User: The target is the death domain of human NF-κB p105 (UniProt P19838).

Target sequence: QGDMKQLAEDVKLQLYKLLEIPDPDKNWATLAQKLGLGILNNAFRLSPAPSKTLMDNYEVSGGTVRELVEALRQMGYTEAIEVIQAAS

Starting antibody Fv: VH: QVQLVESGGGVVQPGRSLRLSCAASGFTFSDYAMMWVRQAPGKGLEWVAFIIRDGSNKYHADSVKGRFTISRDNSKITLYLQMNSLRTEDTAVYYCARWWSQSDAFDIWGQGTLVTVSS VL: DIVMTQSPLSLTVTPGEPASISCRSSQSLLHKSGHNYLDWYLQKPGQSPQVLISYGSLRASGVPDRFSGSGSGTDFTLKISRVEAEDVGVYYCMQAVKRPYTFGPGTKVDIR

Predicted starting complex, target first:
Amino acid sequence: QGDMKQLAEDVKLQLYKLLEIPDPDKNWATLAQKLGLGILNNAFRLSPAPSKTLMDNYEVSGGTVRELVEALRQMGYTEAIEVIQAAS
Amino acid sequence: QVQLVESGGGVVQPGRSLRLSCAASGFTFSDYAMMWVRQAPGKGLEWVAFIIRDGSNKYHADSVKGRFTISRDNSKITLYLQMNSLRTEDTAVYYCARWWSQSDAFDIWGQGTLVTVSS
Amino acid sequence: DIVMTQSPLSLTVTPGEPASISCRSSQSLLHKSGHNYLDWYLQKPGQSPQVLISYGSLRASGVPDRFSGSGSGTDFTLKISRVEAEDVGVYYCMQAVKRPYTFGPGTKVDIR
């Protein structure tokens, strides 16, 4: 199992909101690409909650919080990193 | 149903201020980034500003930066555009629009409000 | 700023005939995420704009399948396989890859 179960649900909800913005460098589609899930972006787009669907898929695939933070760092998404790290 | 209604437009002299409002209904306003887009009479569309869902990040086009401020009040389900130091080139119909992150497009538009800046 | 151009700027089409509109950008709209951040909007006479196509090729909900978008990078095309009377208006392409978001000048489509 991945470390994603260690993130509180309210932290996940904050992350979903941060990823649904009009900035391609900081959106859910770019995060999916960084996490190796970019091939699924069409499916995520068609779901009613693309950020949640992405994050659920990442968790089921054994994704870790460390890898998530690194992907966010590569995106330059300091606000999202701070949300995760404040919940440590 | 899903609706955006702009108000606050009118005729003003250069150098004056106006505040536009955009009332939303039929959807969870606080879940969406919002934008202002304008269209000068007989001309094309120009993006003016956007604001993310919680209001914490705002971005303005260079043509209006320092003069216009986008804001929102999620408890009143309303988007705003404060327009200071108005110029004749700001004359346009102003649309508010909802940004839909699944398509990265303006999926819902209001009907617009006309701002005329003339002496 | 990314400059968007459209060709033609105006066209008149016999009802039932196809139409094609070109949109070009001064920089690639293909983001490293793998998406082309190119939208098409239609503004019918007296109305606000409405989205037709996103990501270069994805039809918005409720848009008839006679509308199709294609292209990548800097060159995009909107096609209408059979123009109908309700398709009259101005068609705009818009890039959303980089701020400031910019629109093309519009293509006015009329029927004869």
């Amino acid at each position: 199992q991945g470390d994603m179960k260690q993130l509180a649900e309210d932290v996940k909800l904050q992350l979903y909101k941060l990823l649904e913005i009009p900035d391609p460098d900081k959106n859910w589609a770019t995060l999916a690409q960084k996490l190796g899930l970019g091939i699924l972006n069409n499916a995520f787009r068609l779901s009613p909650a693309p950020s949640k669907t992405l994050m659920d898929n990442y968790e089921v695939s054994g994704g870790t919080v460390r890898e998530l933070v690194e992907a966010l760092r590569q995106m330059g998404y300091t606000e999202a990193i701070e949300v995760i790290q404040a919940a440590s | 149903q899903v609706q955006l209604v702009e108000s606050g437009g009118g005729v003003v002299q250069p150098g004056r201020s106006l505040r536009l409002s955009c009332a939303a209904s039929g959807f969870t306003f606080s879940d969406y980034a919002m934008m202002w887009v304008r269209q000068a009479p007989g001309k094309g569309l120009e993006w003016v500003a956007f604001i993310i869902r919680d209001g914490s990040n705002k971005y303005h086009a260079d043509s209006v930066k320092g003069r216009f401020t986008i804001s929102r009040d999620n408890s009143k389900i309303t988007l705003y555009l404060q327009m200071n130091s108005l110029r004749t080139e700001d004359t346009a119909v102003y649309y508010c629009a909802r940004w839909w992150s699944q398509s990265d497009a303006f999926d819902i538009w209001g009907q617009g409000t006309l701002v005329t800046v003339s002496s | 700023d990314i400059v968007m151009t459209q060709s033609p700027l105006s066209l008149t089409v016999t009802p039932g005939e196809p139409a094609s509109i070109s949109c070009r950008s001064s920089q690639s709209l293909l983001h490293k995420s793998g998406h082309n951040y190119l939208d098409w909007y239609l503004q019918k006479p007296g109305q606000s704009p409405q989205v037709l196509i996103s990501y270069g090729s994805l039809r918005a909900s409720g848009v008839p399948d006679r509308f199709s978008g294609s292209g990548s990078g800097t060159d995009f095309t909107l096609k209408i396989s059979r123009v109908e009377a309700e398709d009259v208006g101005v068609y705009y392409c818009m890039q959303a890859v980089k701020r400031p978001y910019t629109f093309g000048p519009g293509t006015k489509v009329d029927i004869r």

Reply: All structures and binding effects here are computed rather than measured, so they may be mistaken.

User: Numbering each chain sequentially, with HC for heavy and LC for light, what does the first trial, HC R53Q + LC H35F + LC L58Y, do?

Reply: Predicted affinity increases greatly, and this variant becomes the baseline. The starting antibody cannot be placed reliably on the target. Now HC Q53, in CDR-H2, lies against target K17 and hydrogen-bonds to the backbone of K17 and E20. LC F35, in CDR-L1, nestles among target W28, A29, N41 and R45, while LC Y58, in CDR-L2, rests on R45 and hydrogen-bonds to target N42. Removing a positive charge near a lysine and adding aromatic packing could both help, but their contributions cannot be separated.

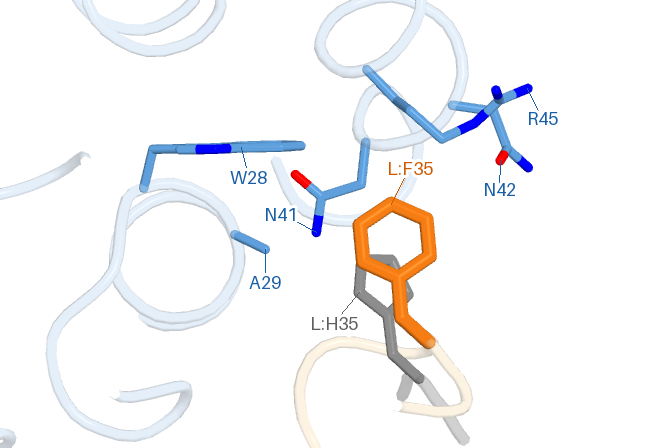
LC H35F, with the old side chain gray, the new one orange, and target W28, A29, N41, N42 and R45 blue. Only one of the repeated predictions is pictured each time, with dashes for its possible hydrogen bonds; the text counts only contacts that most of the models share.

User: What about HC S30A, in CDR-H1?

Reply: Predicted affinity is essentially unchanged, so the baseline stays. Serine and alanine both only graze target K17, which suggests that the serine hydroxyl contributes little.

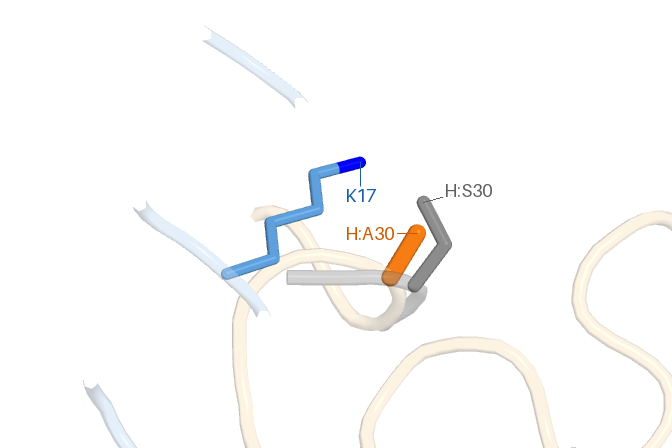
HC S30A beside target K17.

User: How does HC N57V, in CDR-H2, compare?

Reply: It scores about level with the baseline and is not kept. Valine trades asparagine's hydrogen bond to target E79 for packing against the same residue. Other hydrogen bonds shift too: one forms between HC Y59 and target K26, for example, while LC Y58 loses its bond to target N42. The gains and losses may cancel.

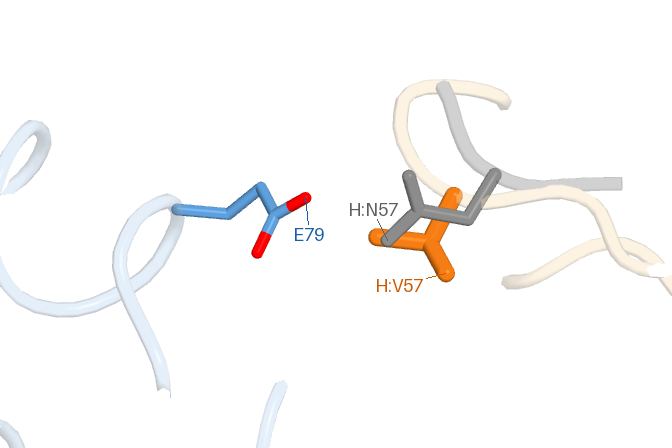
HC N57V next to target E79.

User: What happens with HC M35W + HC Q53R + LC F35H?

Reply: This variant is expected to be a far weaker binder and is dropped. In the baseline, HC M35 in CDR-H1 touches target P22, HC Q53 bonds to the target backbone, and LC F35 sits against target W28 and its neighbours. With the mutations, no reliable binding arrangement emerges. Two of them restore starting residues, and tryptophan might crowd target P22, but none can be blamed individually.

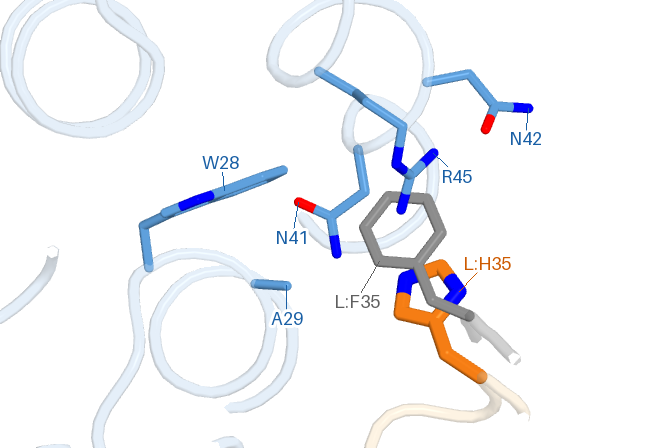
LC F35H with target W28, A29, N41, N42 and R45.

User: And HC N57I?

Reply: The predicted effect is positive, and the mutation joins the baseline. Isoleucine gives up the hydrogen bond to target E79 and lies against both Y77 and E79. Valine reaches only E79 and brings no gain, so the extra carbon's reach to the target's aromatic ring may make the difference.

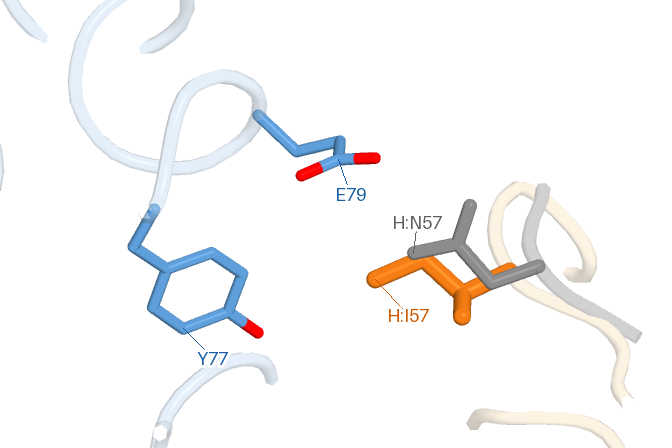
HC N57I alongside target Y77 and E79.

User: What does HC S30T do?

Reply: Predicted affinity decreases, so serine stays. Where serine only brushes target K17, threonine bonds to it through its own backbone. Elsewhere, however, hydrogen bonds from HC Q102 to target S47 and from LC S33 to target N41 disappear. Since alanine is tolerated, the branched side chain may shift the fit, though the mixed contact changes give no clear cause.

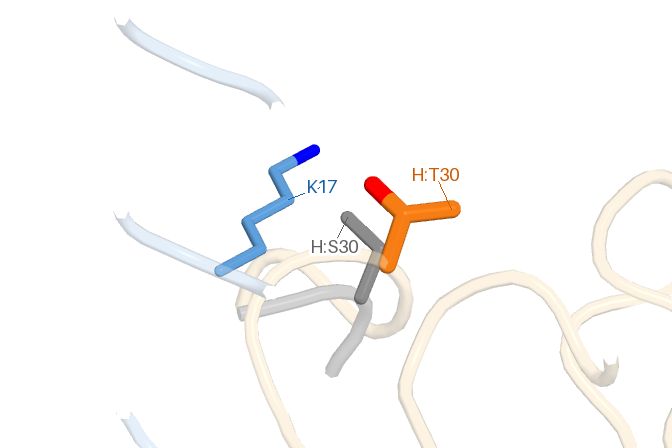
HC S30T near target K17.

User: How does HC F50H, in CDR-H2, fare?

Reply: It is predicted to destabilize the complex and is set aside. Both rings touch target P22, while LC Y58 switches its hydrogen bond from target N42 to R45. Histidine is smaller and more polar than phenylalanine, plausibly making it a poorer partner for proline's hydrocarbon ring.

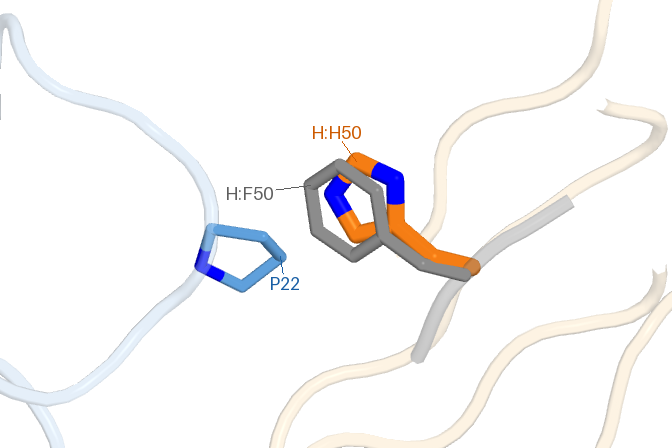
HC F50H beside target P22.

User: And HC F50Y at the same position?

Reply: It scores slightly above the baseline and is carried forward. Tyrosine keeps the contact with target P22, consistent with a preference for a six-membered aromatic ring here. No new contact explains the small gain.

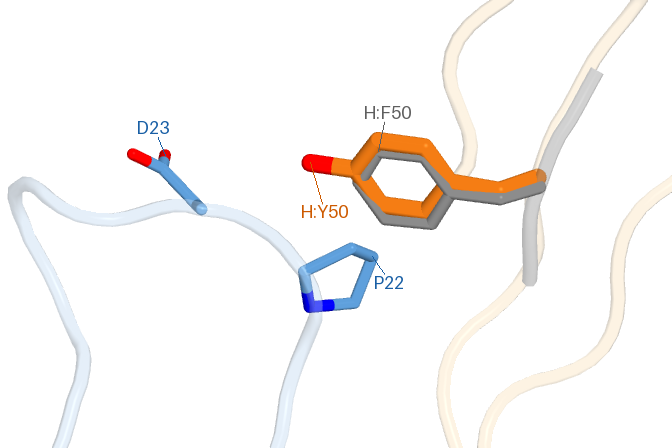
HC F50Y with target P22 and D23.

User: What is the effect of LC S33L, in CDR-L1?

Reply: The predicted effect is negative, and the baseline stands. Serine fits against target A29 and bonds through its backbone to target N41. Leucine loses both interactions and only skims target Q33, while HC I57 loses contact with target E79. A bulky nonpolar side chain seems to fit poorly beside this helix.

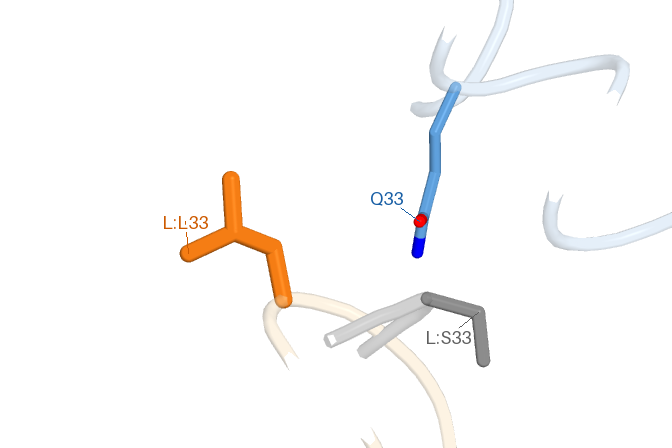
LC S33L near target Q33, with the old binder superimposed on the new pose.

User: What about HC W99I, in CDR-H3?

Reply: Predicted affinity decreases sharply, so tryptophan is retained. Its broad ring system spans target E20, I21 and P22, whereas isoleucine reaches only P22. HC S101 also stops packing against target E20. Hydrophobicity alone appears insufficient, and this target loop probably needs a wide, flat partner.

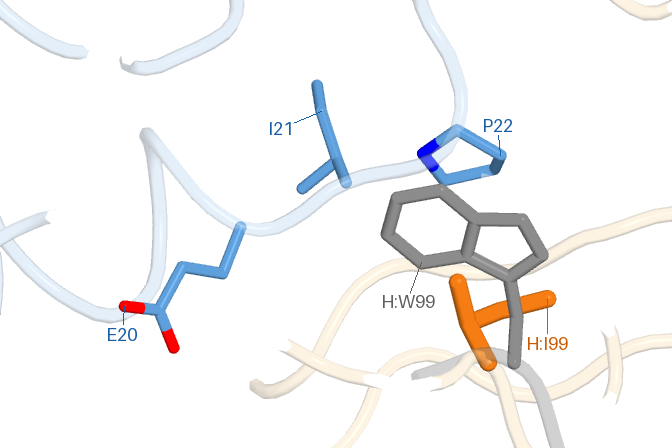
HC W99I alongside target E20, I21 and P22.

User: How does LC S33N turn out?

Reply: It is predicted to stabilize the complex and enters the baseline. Asparagine preserves serine's contacts with target A29 and N41, and adds packing and a hydrogen bond to target T30. HC A33 also comes against target P22. Unlike the similarly sized leucine, asparagine offers a polar group to the target's threonine, which may explain their opposite outcomes.

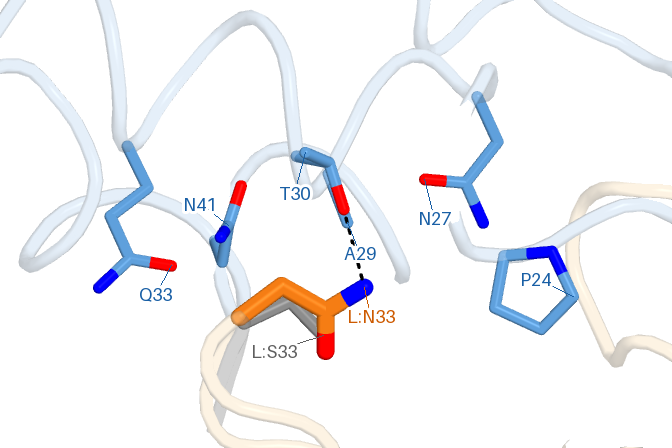
LC S33N among target P24, N27, A29, T30, Q33 and N41.

User: What follows from LC F35S?

Reply: The variant is expected to be a weaker binder and is not adopted. Serine hydrogen-bonds to target R45 but gives up the ring's packing against W28, A29, N41 and R45. Other contacts go too, including the bond from LC Y58 to target N42. A small polar group apparently cannot replace that much covered surface.

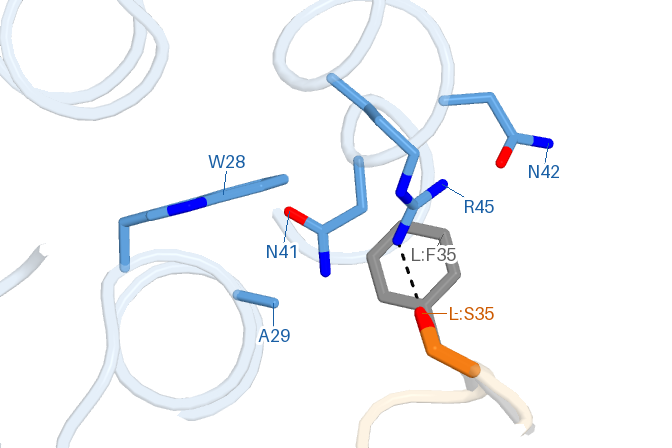
LC F35S with target W28, A29, N41, N42 and R45.

User: And HC Q102V, in CDR-H3?

Reply: The predicted effect is about neutral, leaving the baseline in place. Glutamine hydrogen-bonds to the backbone of target R45, L46 and S47 and touches P50. Valine instead rests on target P48, while HC S101 gains a bond to target E20. Glutamine's bonds may be worth little overall, since forming them means shedding water and immobilizing a flexible side chain.

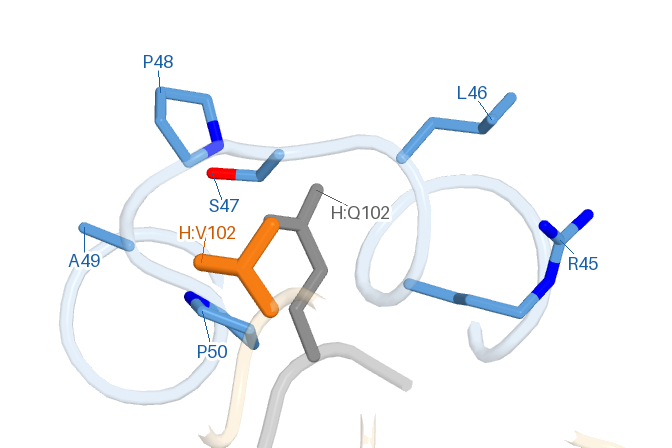
HC Q102V beside the target stretch from R45 to P50.

User: What does HC Q102G give?

Reply: Predicted affinity increases slightly, making this the baseline. Glycine loses glutamine's bonds and has only marginal contact with target W28, R45 and P50. However, HC W100 now settles against target P48 and P50, and HC S101 bonds to target E20. That bond also appears with valine, so room for the nearby tryptophan is the likelier source of the gain.

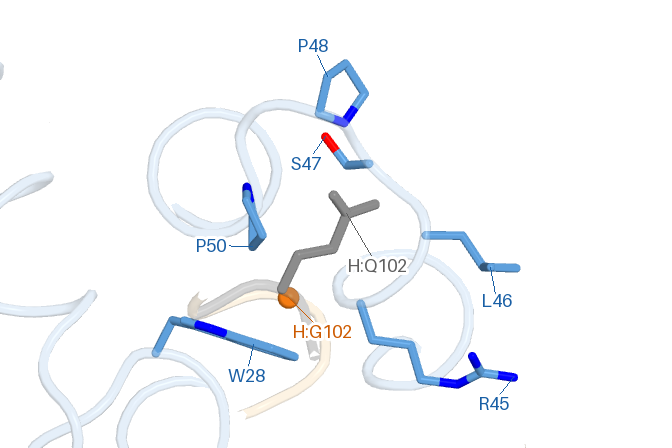
HC Q102G with target W28, R45, L46, S47, P48 and P50.

User: From there, what about HC G102Y?

Reply: It scores below the baseline, so glycine remains. Tyrosine makes fuller contact than glycine, lying against target S47 and P48. But HC W100 loses its packing against target P48 and P50, and the HC S101 backbone loses its bond to target W28. This supports the idea that a side chain here competes with its neighbours.

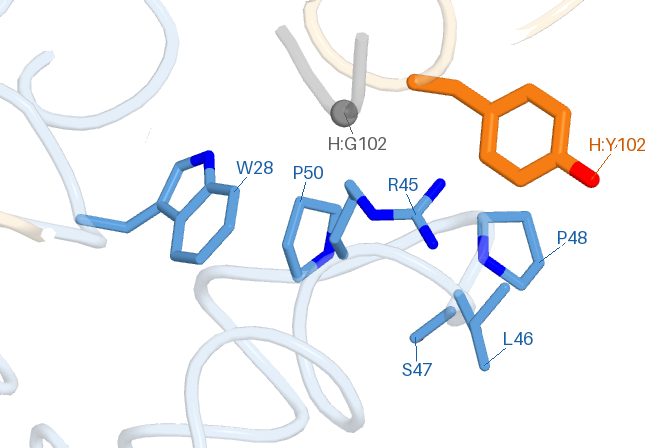
HC G102Y near target W28, R45, L46, S47, P48 and P50.

User: How does LC F35Y compare?

Reply: Predicted affinity stays about the same, and phenylalanine is kept. Tyrosine still meets target A29, N41 and R45, and adds hydrogen bonds to N42 and to the backbone of N41 and N42. In exchange it loses target W28, and LC Y58 loses its own bond to target N42. The trade appears even.

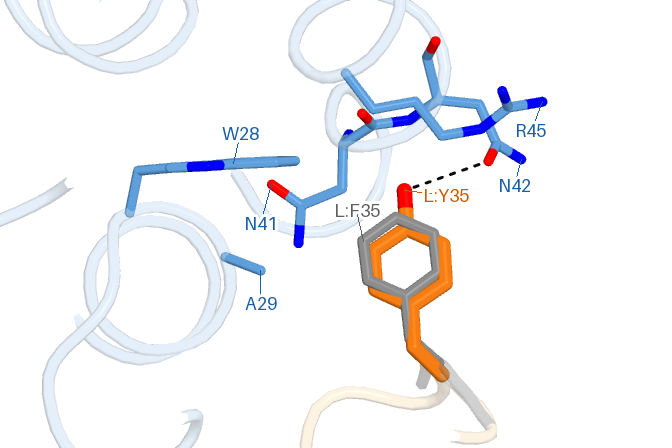
LC F35Y among target W28, A29, N41, N42 and R45.

User: What happens with HC Q53Y + LC Y58Q?

Reply: The pair scores roughly level with the baseline and is not carried forward. HC Y53 lies against target K17 and L18 without glutamine's bonds to the target backbone. LC Q58 hydrogen-bonds to target R45, replacing tyrosine's packing there and its bond to N42. HC I57 also picks up contacts with target I21 and Y77. Each mutation could be neutral, or one could offset the other.

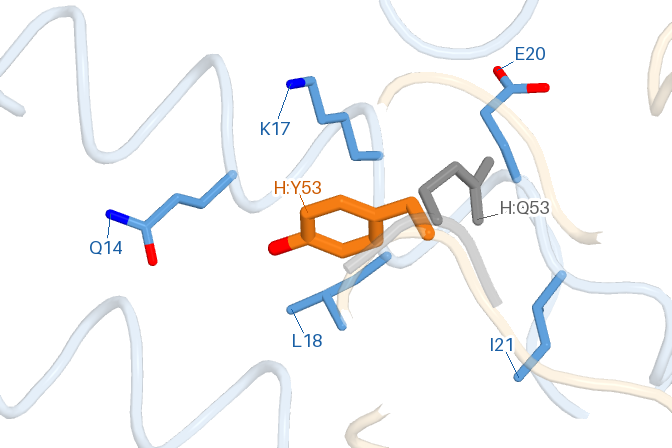
HC Q53Y with target Q14, K17, L18, E20 and I21.

User: Which design ranks highest overall, and what does this target want from a binder?

Reply: The top design carries HC F50Y + HC R53Q + HC N57I + HC Q102G + LC S33N + LC H35F + LC L58Y. It has a confidently modelled interface and is expected to be a far stronger binder than the start.

Its sequence: VH: QVQLVESGGGVVQPGRSLRLSCAASGFTFSDYAMMWVRQAPGKGLEWVAYIIQDGSIKYHADSVKGRFTISRDNSKITLYLQMNSLRTEDTAVYYCARWWSGSDAFDIWGQGTLVTVSS VL: DIVMTQSPLSLTVTPGEPASISCRSSQSLLHKNGFNYLDWYLQKPGQSPQVLISYGSYRASGVPDRFSGSGSGTDFTLKISRVEAEDVGVYYCMQAVKRPYTFGPGTKVDIR

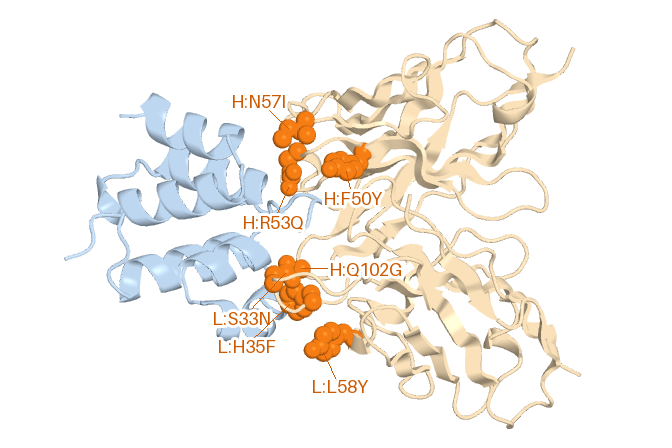
The whole final complex, with the target pale blue, the binder pale orange, and side chains that differ from the start as orange spheres.

The predictions favor aromatic cover on two target patches. At the loop from E20 to P22, they favor tryptophan at HC 99 and tyrosine or phenylalanine at HC 50, with HC A33, HC M35 and LC Y101 also surrounding the proline. At the patch formed by target W28, A29, N41 and R45, they favor phenylalanine or tyrosine at LC 35.

Around these, the preferred choices are isoleucine at HC 57, asparagine at LC 33 to bond with target T30, and, narrowly, glycine at HC 102, which seems to let HC W100 reach target P48 and P50. HC Q53 and LC Y58 supply hydrogen bonds, though exchanging their residue types together is tolerated. Salt bridges from HC D31 to target K17 and from LC R99 to target D23 are also modelled, but no trial tests them.

The predictions argue against isoleucine at HC 99, histidine at HC 50, serine at LC 35, leucine at LC 33, tyrosine at HC 102 and threonine at HC 30, as well as HC M35W + HC Q53R + LC F35H as a set. Overall, they favor adding hydrogen bonds where the existing packing survives.